How does a nanobody cover a surface where oily and charged side chains sit close together? The target is a 3-hydroxyacyl-CoA dehydrogenase NAD binding domain-containing protein from Pseudomonadota, and this site combines aromatic and aliphatic groups on helices, charges of both signs, and accessible strand backbone. All structures and binding effects here come from modeling, and none has been tested by experiment.

Target sequence: MNTIKPQDVRQVTCVGAGTIGSGWAAYFLSRGLEVTATDPALDAETRLRTNIDDAWPKLERLGLSPGASRDRLRFV

Starting nanobody: QVQLQESGGGLVQPGGSLRLSCAASGDVTRDTVIGWYRQAPGHQRELVAVKFTEDFTNYTESVKGRFTISRDNARKMVYLQMNSLKPEDTAVYYCNALKLVRRSDRFRMYQYWGQGTQVTVSS

Modelled complex:
């Protein structure tokens, strides 16, 4: 089965600030979505924002969507 | 609509290599995110590798340095080169495509899955 119901989204939630979670967070931010992220590790927000900053030039080369901003990230 | 067809699975000895292929058809664009997941018996499906852009690719930790995802947009193919295979890599491997379509202040998210291809790493 290779078809799934589409979902209408404005915001996504990412659990984990590791390499995989931060990559998805950066990708969704680059598309203009709001991203809420959480990770219990002490330095998680700093690592997440650093990973996103490292990825951002690569996403700029793809092209940022209208309204894309790293400011749409919320860490809880 | 996107259709995905995996191939290239099989039986291989530890230390061996396999190359998985994913043929994509339909409405696939350079913005379509394509990746590989795997599911072993008794486990949840887990992400293995995802290619966000031509130069932005992520791997799950257990496969870094051993697996390489690549994409040929002209042929609408995505590959997973799997080297130094271990018994714990045994799973059904699935190709996945994710598309976001902008709708005013919201997005419509589409996900598509292939049927899977079995990889078995055993002596």
């Amino acid at each position: 089965m290779n078809t799934i119901k589409p979902q209408d989204v404005r915001q996504v939630t990412c659990v984990g600030a590791g390499t995989i979670g931060s990559g998805w967070a950066a990708y969704f931010l680059s598309r203009g979505l709001e991203v809420t992220a959480t990770d219990p590790a002490l330095d998680a927000e700093t690592r997440l924002r650093t990973n996103i900053d490292d990825a951002w030039p690569k996403l700029e080369r793809l092209g940022l969507s209208p309204g894309a901003s790293r400011d749409r990230l919320r860490f809880v | 609509q996107v259709q995905l067809q995996e191939s290239g699975g099989g039986l291989v000895q530890p230390g061996g290599s396999l190359r998985l292929s994913c043929a994509a058809s339909g409405d696939v664009t350079r913005d379509t995110v394509i990746g590989w997941y795997r599911q072993a018996p008794g486990h949840q499906r887990e992400l293995v590798a995802v290619k966000f852009t031509e130069d932005f690719t992520n791997y799950t930790e257990s496969v870094k340095g051993r697996f390489t995802i690549s994409r040929d947009n002209a042929r609408k193919m995505v590959y997973l080169q799997m080297n130094s295979l271990k018994p714990e890599d045994t799973a059904v491997y699935y190709c996945n495509a994710l598309k976001l379509v902008r709708r005013s202040d919201r997005f419509r998210m589409y996900q598509y899955w292939g049927q899977g291809t079995q990889v078995t790493v055993s002596s």

Numbering runs sequentially along each chain. Every swap is in the nanobody, and each design is built on and compared with the baseline, the best design so far.

Problem: In CDR2, Phe52 lies against the target's Gly23, Trp24 and Tyr27. What does F52T do?

Solution: Predicted affinity decreases sharply, and the model cannot place the nanobody reliably. Threonine is probably too small to cover this aromatic patch. Phe52 stays.

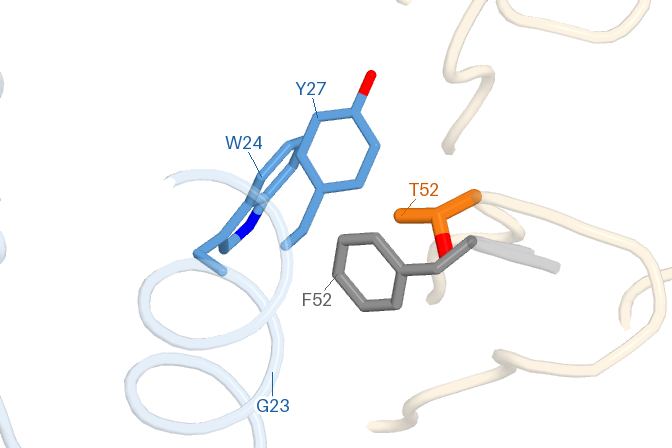
F52T is shown beside target Gly23, Trp24 and Tyr27, with the old side chain gray, the new one orange and the target blue. In every panel, a dashed line is a polar contact in that particular model; the text counts only contacts that most of the models share.

Problem: Phe56 in CDR2 contacts target Gly23, Ala55, Lys58 and Leu59. In CDR3, Met109 touches target Phe28 and pairs backbones with Gln7, while Tyr110 rests on target Pro6. What follows from F56K, M109R and Y110V?

Solution: The predicted effect is negative, so the baseline stands. The nanobody binds in a different modeled pose: Lys56 meets target Ile20, Arg109 meets target Val76, and Val110 has no lasting partner. Putting charges into two greasy spots may disfavor the original arrangement.

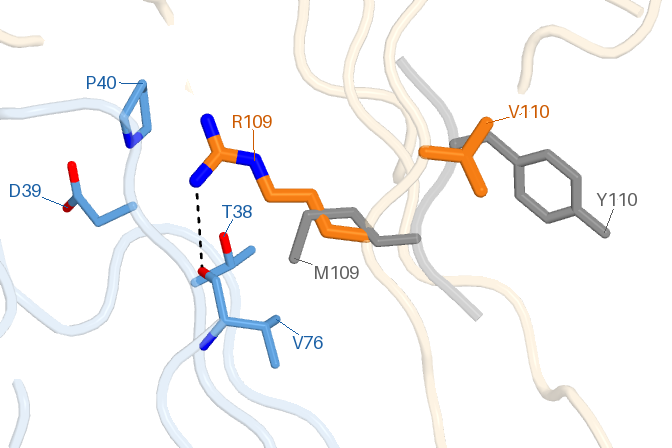
M109R and Y110V appear with target Thr38, Asp39, Pro40 and Val76, the baseline superimposed on this design's pose.

Problem: Besides Phe56 on its helical patch, Tyr59 grazes target Ile20, and Arg102 in CDR3 touches target Pro66 and hydrogen-bonds to its backbone. How do F56H, Y59L and R102L fare?

Solution: A large decrease in predicted affinity rules them out. His56 keeps only target Ala55 and Lys58, Leu102 loses Pro66, and Leu59 still grazes Ile20. Nanobody Met109 also leaves target Phe28. The blame cannot be divided among these losses.

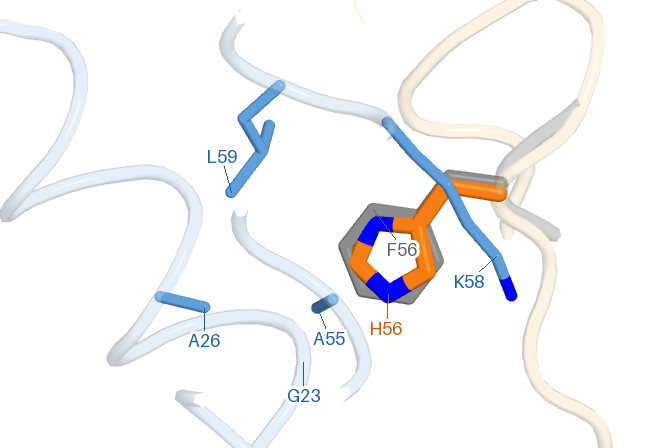
F56H is drawn with target Gly23, Ala55, Lys58 and Leu59.

Problem: Arg106 in CDR3 lies against the target's Arg10, another positive side chain. What happens with R106W?

Solution: Predicted affinity increases, and this becomes the baseline. Trp106 contacts target Asp8 and Arg10, although nanobody Gln111 stops resting on target Ile4. The swap probably relieves charge repulsion while offering a broad ring that suits an arginine neighbor.

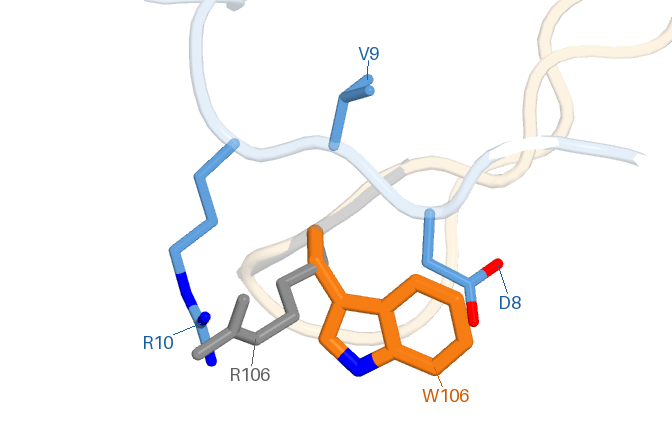
R106W is shown with target Asp8, Val9 and Arg10.

Problem: Phe107 pairs backbones with target Val9 and leans on Arg31, Gly32 and Leu33. What about F107H?

Solution: The predicted effect is neutral, so Phe107 remains. His107 keeps the Val9 pairing and Leu33 contact, and hydrogen-bonds to the backbone of Arg31. Elsewhere, nanobody Leu100 gains target Tyr27 and Met109 gains target Val9, but Arg102 loses its hydrogen bond. Gains and losses seem to cancel.

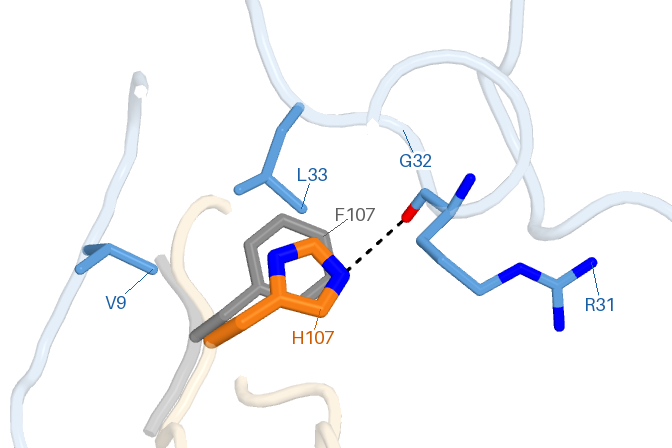
F107H appears among target Val9, Arg31, Gly32 and Leu33.

Problem: Met109 bonds through its backbone to target Gln7 and sets its side chain against Phe28. How does M109L compare?

Solution: Predicted affinity is essentially unchanged, and methionine stays. Leucine preserves both interactions, suggesting that either nonpolar side chain can serve.

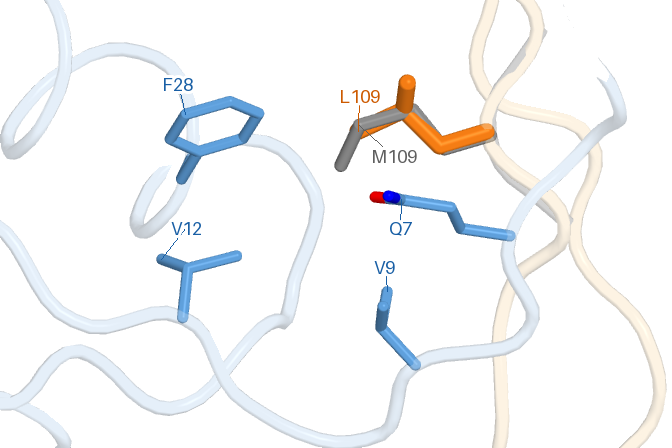
M109L is drawn with target Gln7, Val9, Val12 and Phe28.

Problem: Val33 in CDR1 sits against target Trp24 and Tyr27, Met109 against target Phe28, and Tyr112 brushes target Asn2. What comes of V33Y, M109S and Y112L?

Solution: The predicted effect is strongly negative, with no dependable pose, and the swaps are dropped. Tyrosine might crowd the aromatic patch, or serine might leave Phe28 uncovered, but neither is tested alone.

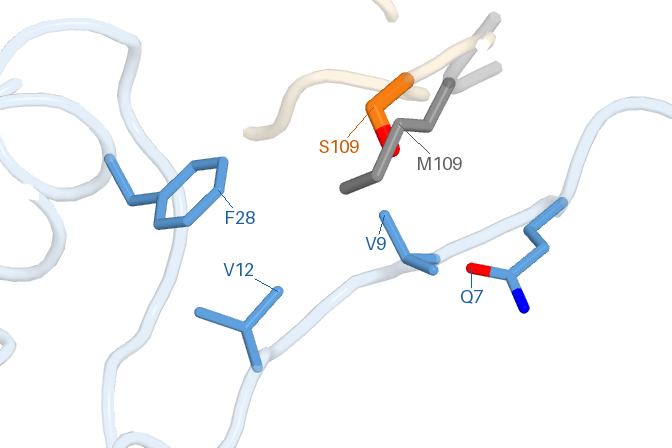
M109S appears with target Gln7, Val9, Val12 and Phe28, this design superimposed on the baseline's pose.

Problem: Tyr59 makes only glancing contact with target Ile20. What does removing its hydroxyl through Y59F do?

Solution: Predicted affinity holds steady, leaving the baseline in place. Phe59 brushes Ile20 just as lightly, so the hydroxyl appears to contribute little.

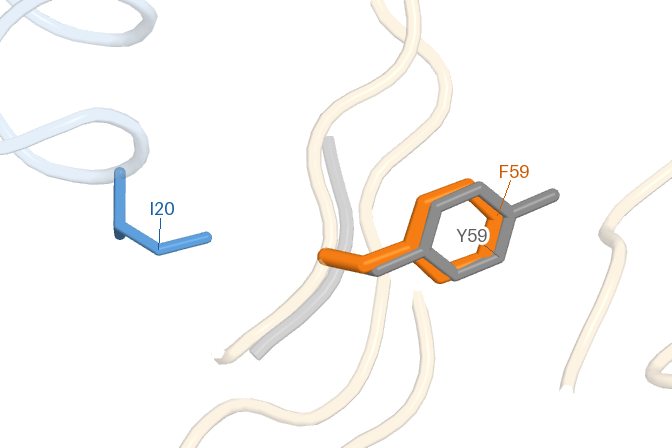
Y59F is shown next to target Ile20.

Problem: In the baseline's CDR1, Arg30 skims target Arg61 and Leu62, while Asp31 touches Leu62 and makes a backbone hydrogen bond to target Tyr27. Thr57 has no regular target contact. What do R30I, D31S and T57S bring?

Solution: The predicted effect is positive, and all three join the baseline. Ile30 settles onto Leu62, Ser31 keeps the Tyr27 bond but leaves Leu62, and Ser57 remains out of contact. Trading a positive charge near Arg61 for a hydrophobic contact plausibly helps, though the credit belongs to the group.

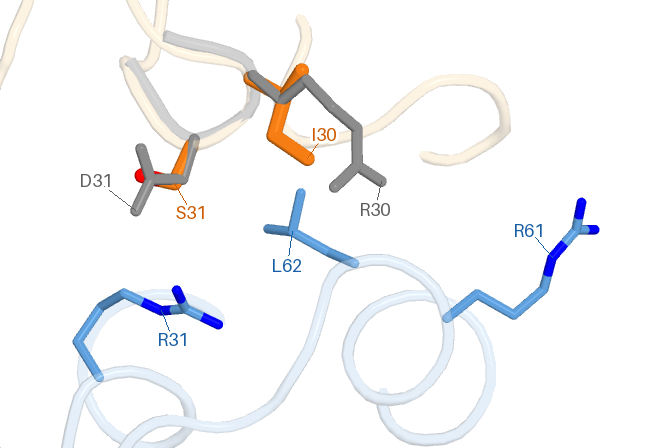
D31S and R30I are drawn with target Arg31, Arg61 and Leu62.

Problem: Ile34 makes no steady target contact, Asn58 touches target Thr19, and Phe107 lies along target Val9 and Arg31 to Leu33. What results from I34V, N58L and F107H?

Solution: Predicted affinity increases, giving a new baseline. Leu58 reaches target Ile20 as well as Thr19, His107 again bonds to the Arg31 backbone, and Val34 stays clear. Nanobody Ser31 gains target Leu62, while Leu98 loses target Phe28 and Arg102 loses its hydrogen bond. Since F107H alone was neutral, leucine's added nonpolar contact is an appealing but unproven explanation.

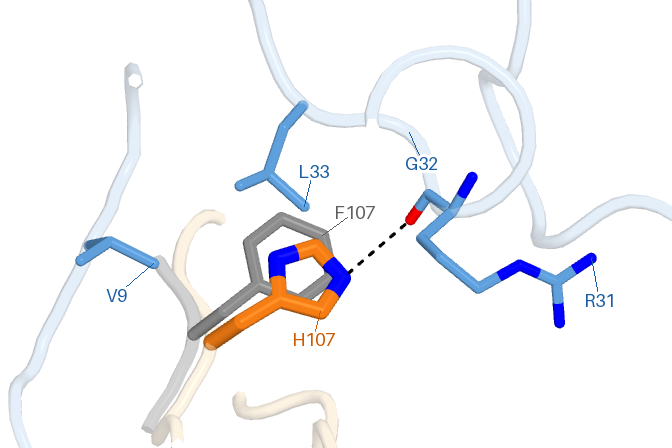
F107H is shown with target Val9, Arg31, Gly32 and Leu33.

Problem: The ring of Phe56 spans target Gly23, Ala55, Lys58 and Leu59. What is the effect of F56V alone?

Solution: Predicted affinity decreases steeply, so phenylalanine stays. Val56 touches only Lys58. Being hydrophobic is apparently not enough here, as the side chain must also reach across both helices.

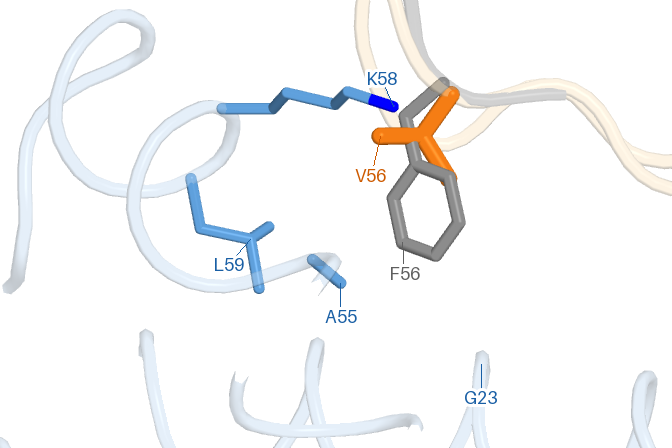
F56V appears with target Gly23, Ala55, Lys58 and Leu59.

Problem: In CDR3, Leu98 contacts target Trp24, Asp105 forms a salt bridge with target Arg10, and Tyr110 covers target Pro6. How do L98E, D105T and Y110H perform?

Solution: Their predicted effect is negative, and none is kept. Glu98 still meets Trp24, Thr105 only brushes target Val9 and Arg10, and His110 leaves Pro6. Nanobody Ser31 also loses target Leu62. The broken salt bridge and a charge against tryptophan are both plausible costs.

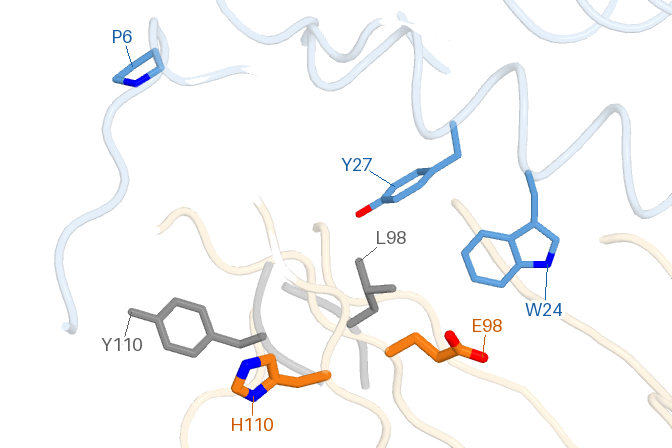
L98E and Y110H are drawn with target Pro6, Trp24 and Tyr27.

Problem: Phe56 bridges the target helices, Leu58 covers target Thr19 and Ile20, and Asp105 pairs with target Arg10. What happens with F56V, L58V and D105E?

Solution: Predicted affinity decreases, and the baseline holds. Val56 again keeps only target Lys58, while Val58 retains both partners. Glu105 scarcely reaches Arg10 despite its charge, hinting that length matters. The contacts do not explain why the decrease is milder than with F56V alone.

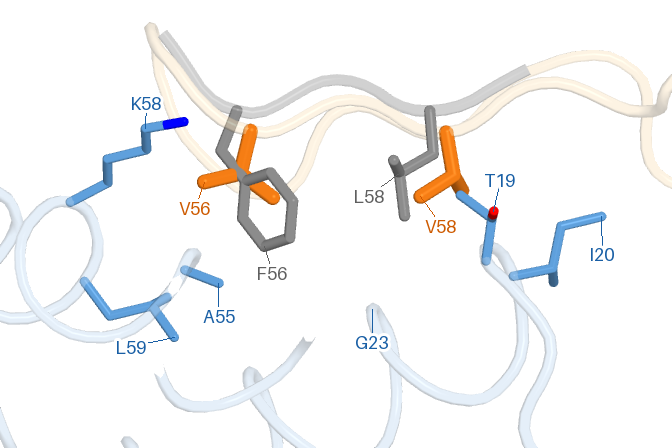
F56V and L58V appear with target Thr19, Ile20, Gly23, Ala55, Lys58 and Leu59.

Problem: With Phe56 across the helices, Tyr59 skimming target Ile20, and His107 bonded to the backbones of target Val9 and Arg31, what do F56N, Y59L and H107L do?

Solution: The predicted effect is heavily negative, so they are discarded. Asn56 retains only target Lys58, and Leu59 still skims Ile20. Leu107 keeps the Val9 pairing and touches target Arg31 and Leu33, but loses the Arg31 hydrogen bond. Nanobody Arg102 slips off target Pro66. Given the F56V result, losing that ring is the leading suspect.

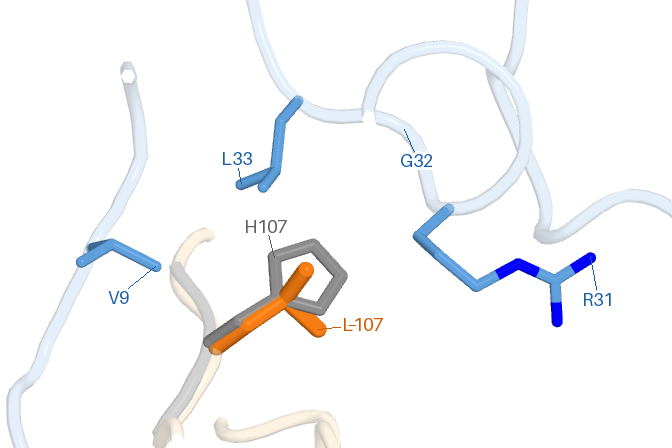
H107L is shown among target Val9, Arg31, Gly32 and Leu33.

Problem: Ile30 contacts target Leu62, Asp55 touches target Lys58 and forms a salt bridge with Arg61, and Leu100 nestles against target Tyr27, Phe28 and Arg31. What follows from I30S, D55E and L100Q?

Solution: Predicted affinity decreases greatly, and the baseline is retained. Glu55 preserves the salt bridge, but Ser30 only grazes Leu62 and Gln100 keeps just Arg31. Although nanobody Leu98 regains target Phe28, the lost hydrophobic coverage probably outweighs it.

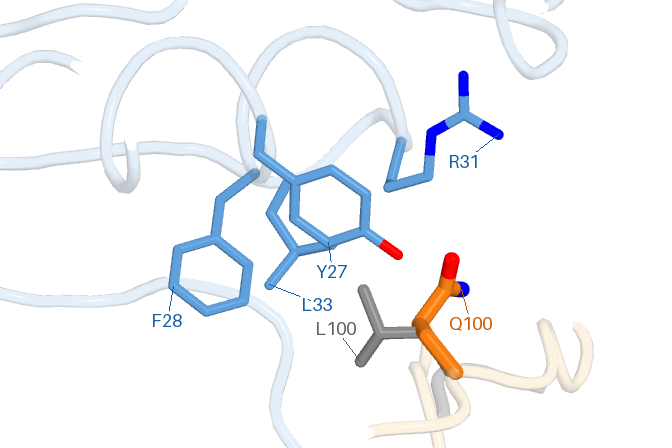
L100Q is drawn with target Tyr27, Phe28, Arg31 and Leu33.

Problem: Val50 touches target Trp24, Leu58 covers target Thr19 and Ile20, and Asp105 pairs with target Arg10. How do V50I, L58I and D105L compare?

Solution: The predicted effect is negative, and they are not adopted. Both isoleucines keep the earlier partners, whereas Leu105 only brushes Arg10. The missing salt bridge is the most visible cost, though subtler changes in fit may contribute.

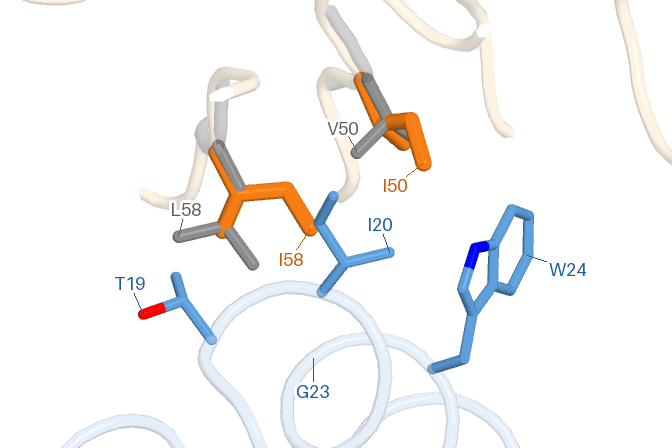
L58I and V50I appear with target Thr19, Ile20, Gly23 and Trp24.

The best design overall carries R30I, D31S, I34V, T57S, N58L, R106W and F107H. Its predicted affinity is far higher than the starting nanobody's, and its interface is modeled with confidence.

Final nanobody: QVQLQESGGGLVQPGGSLRLSCAASGDVTISTVVGWYRQAPGHQRELVAVKFTEDFSLYTESVKGRFTISRDNARKMVYLQMNSLKPEDTAVYYCNALKLVRRSDWHRMYQYWGQGTQVTVSS

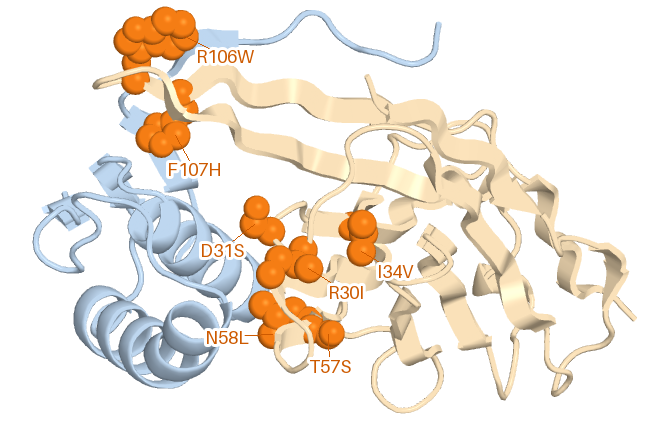
The final complex shows the target in pale blue, the nanobody in pale orange, and side chains changed from the start as orange spheres.

What, then, does this target want? The predictions favor nonpolar coverage of its helices, with the clearest evidence for nanobody Phe52 over target Trp24 and Tyr27, and Phe56 reaching from target Gly23 to Leu59. Combined swaps give less direct support for aliphatic side chains at nanobody positions 30, 33, 58, 98 and 100.

Along the target's strand, the predictions favor tryptophan at nanobody position 106 and, more tentatively, aspartate at 105, both facing target Arg10. Nanobody positions 107 and 109 pair through their backbones and allow some choice: phenylalanine or histidine at 107, methionine or leucine at 109. The models argue against shrinking the two CDR2 rings, putting polar groups on the oily patches, and facing target Arg10 with another positive charge.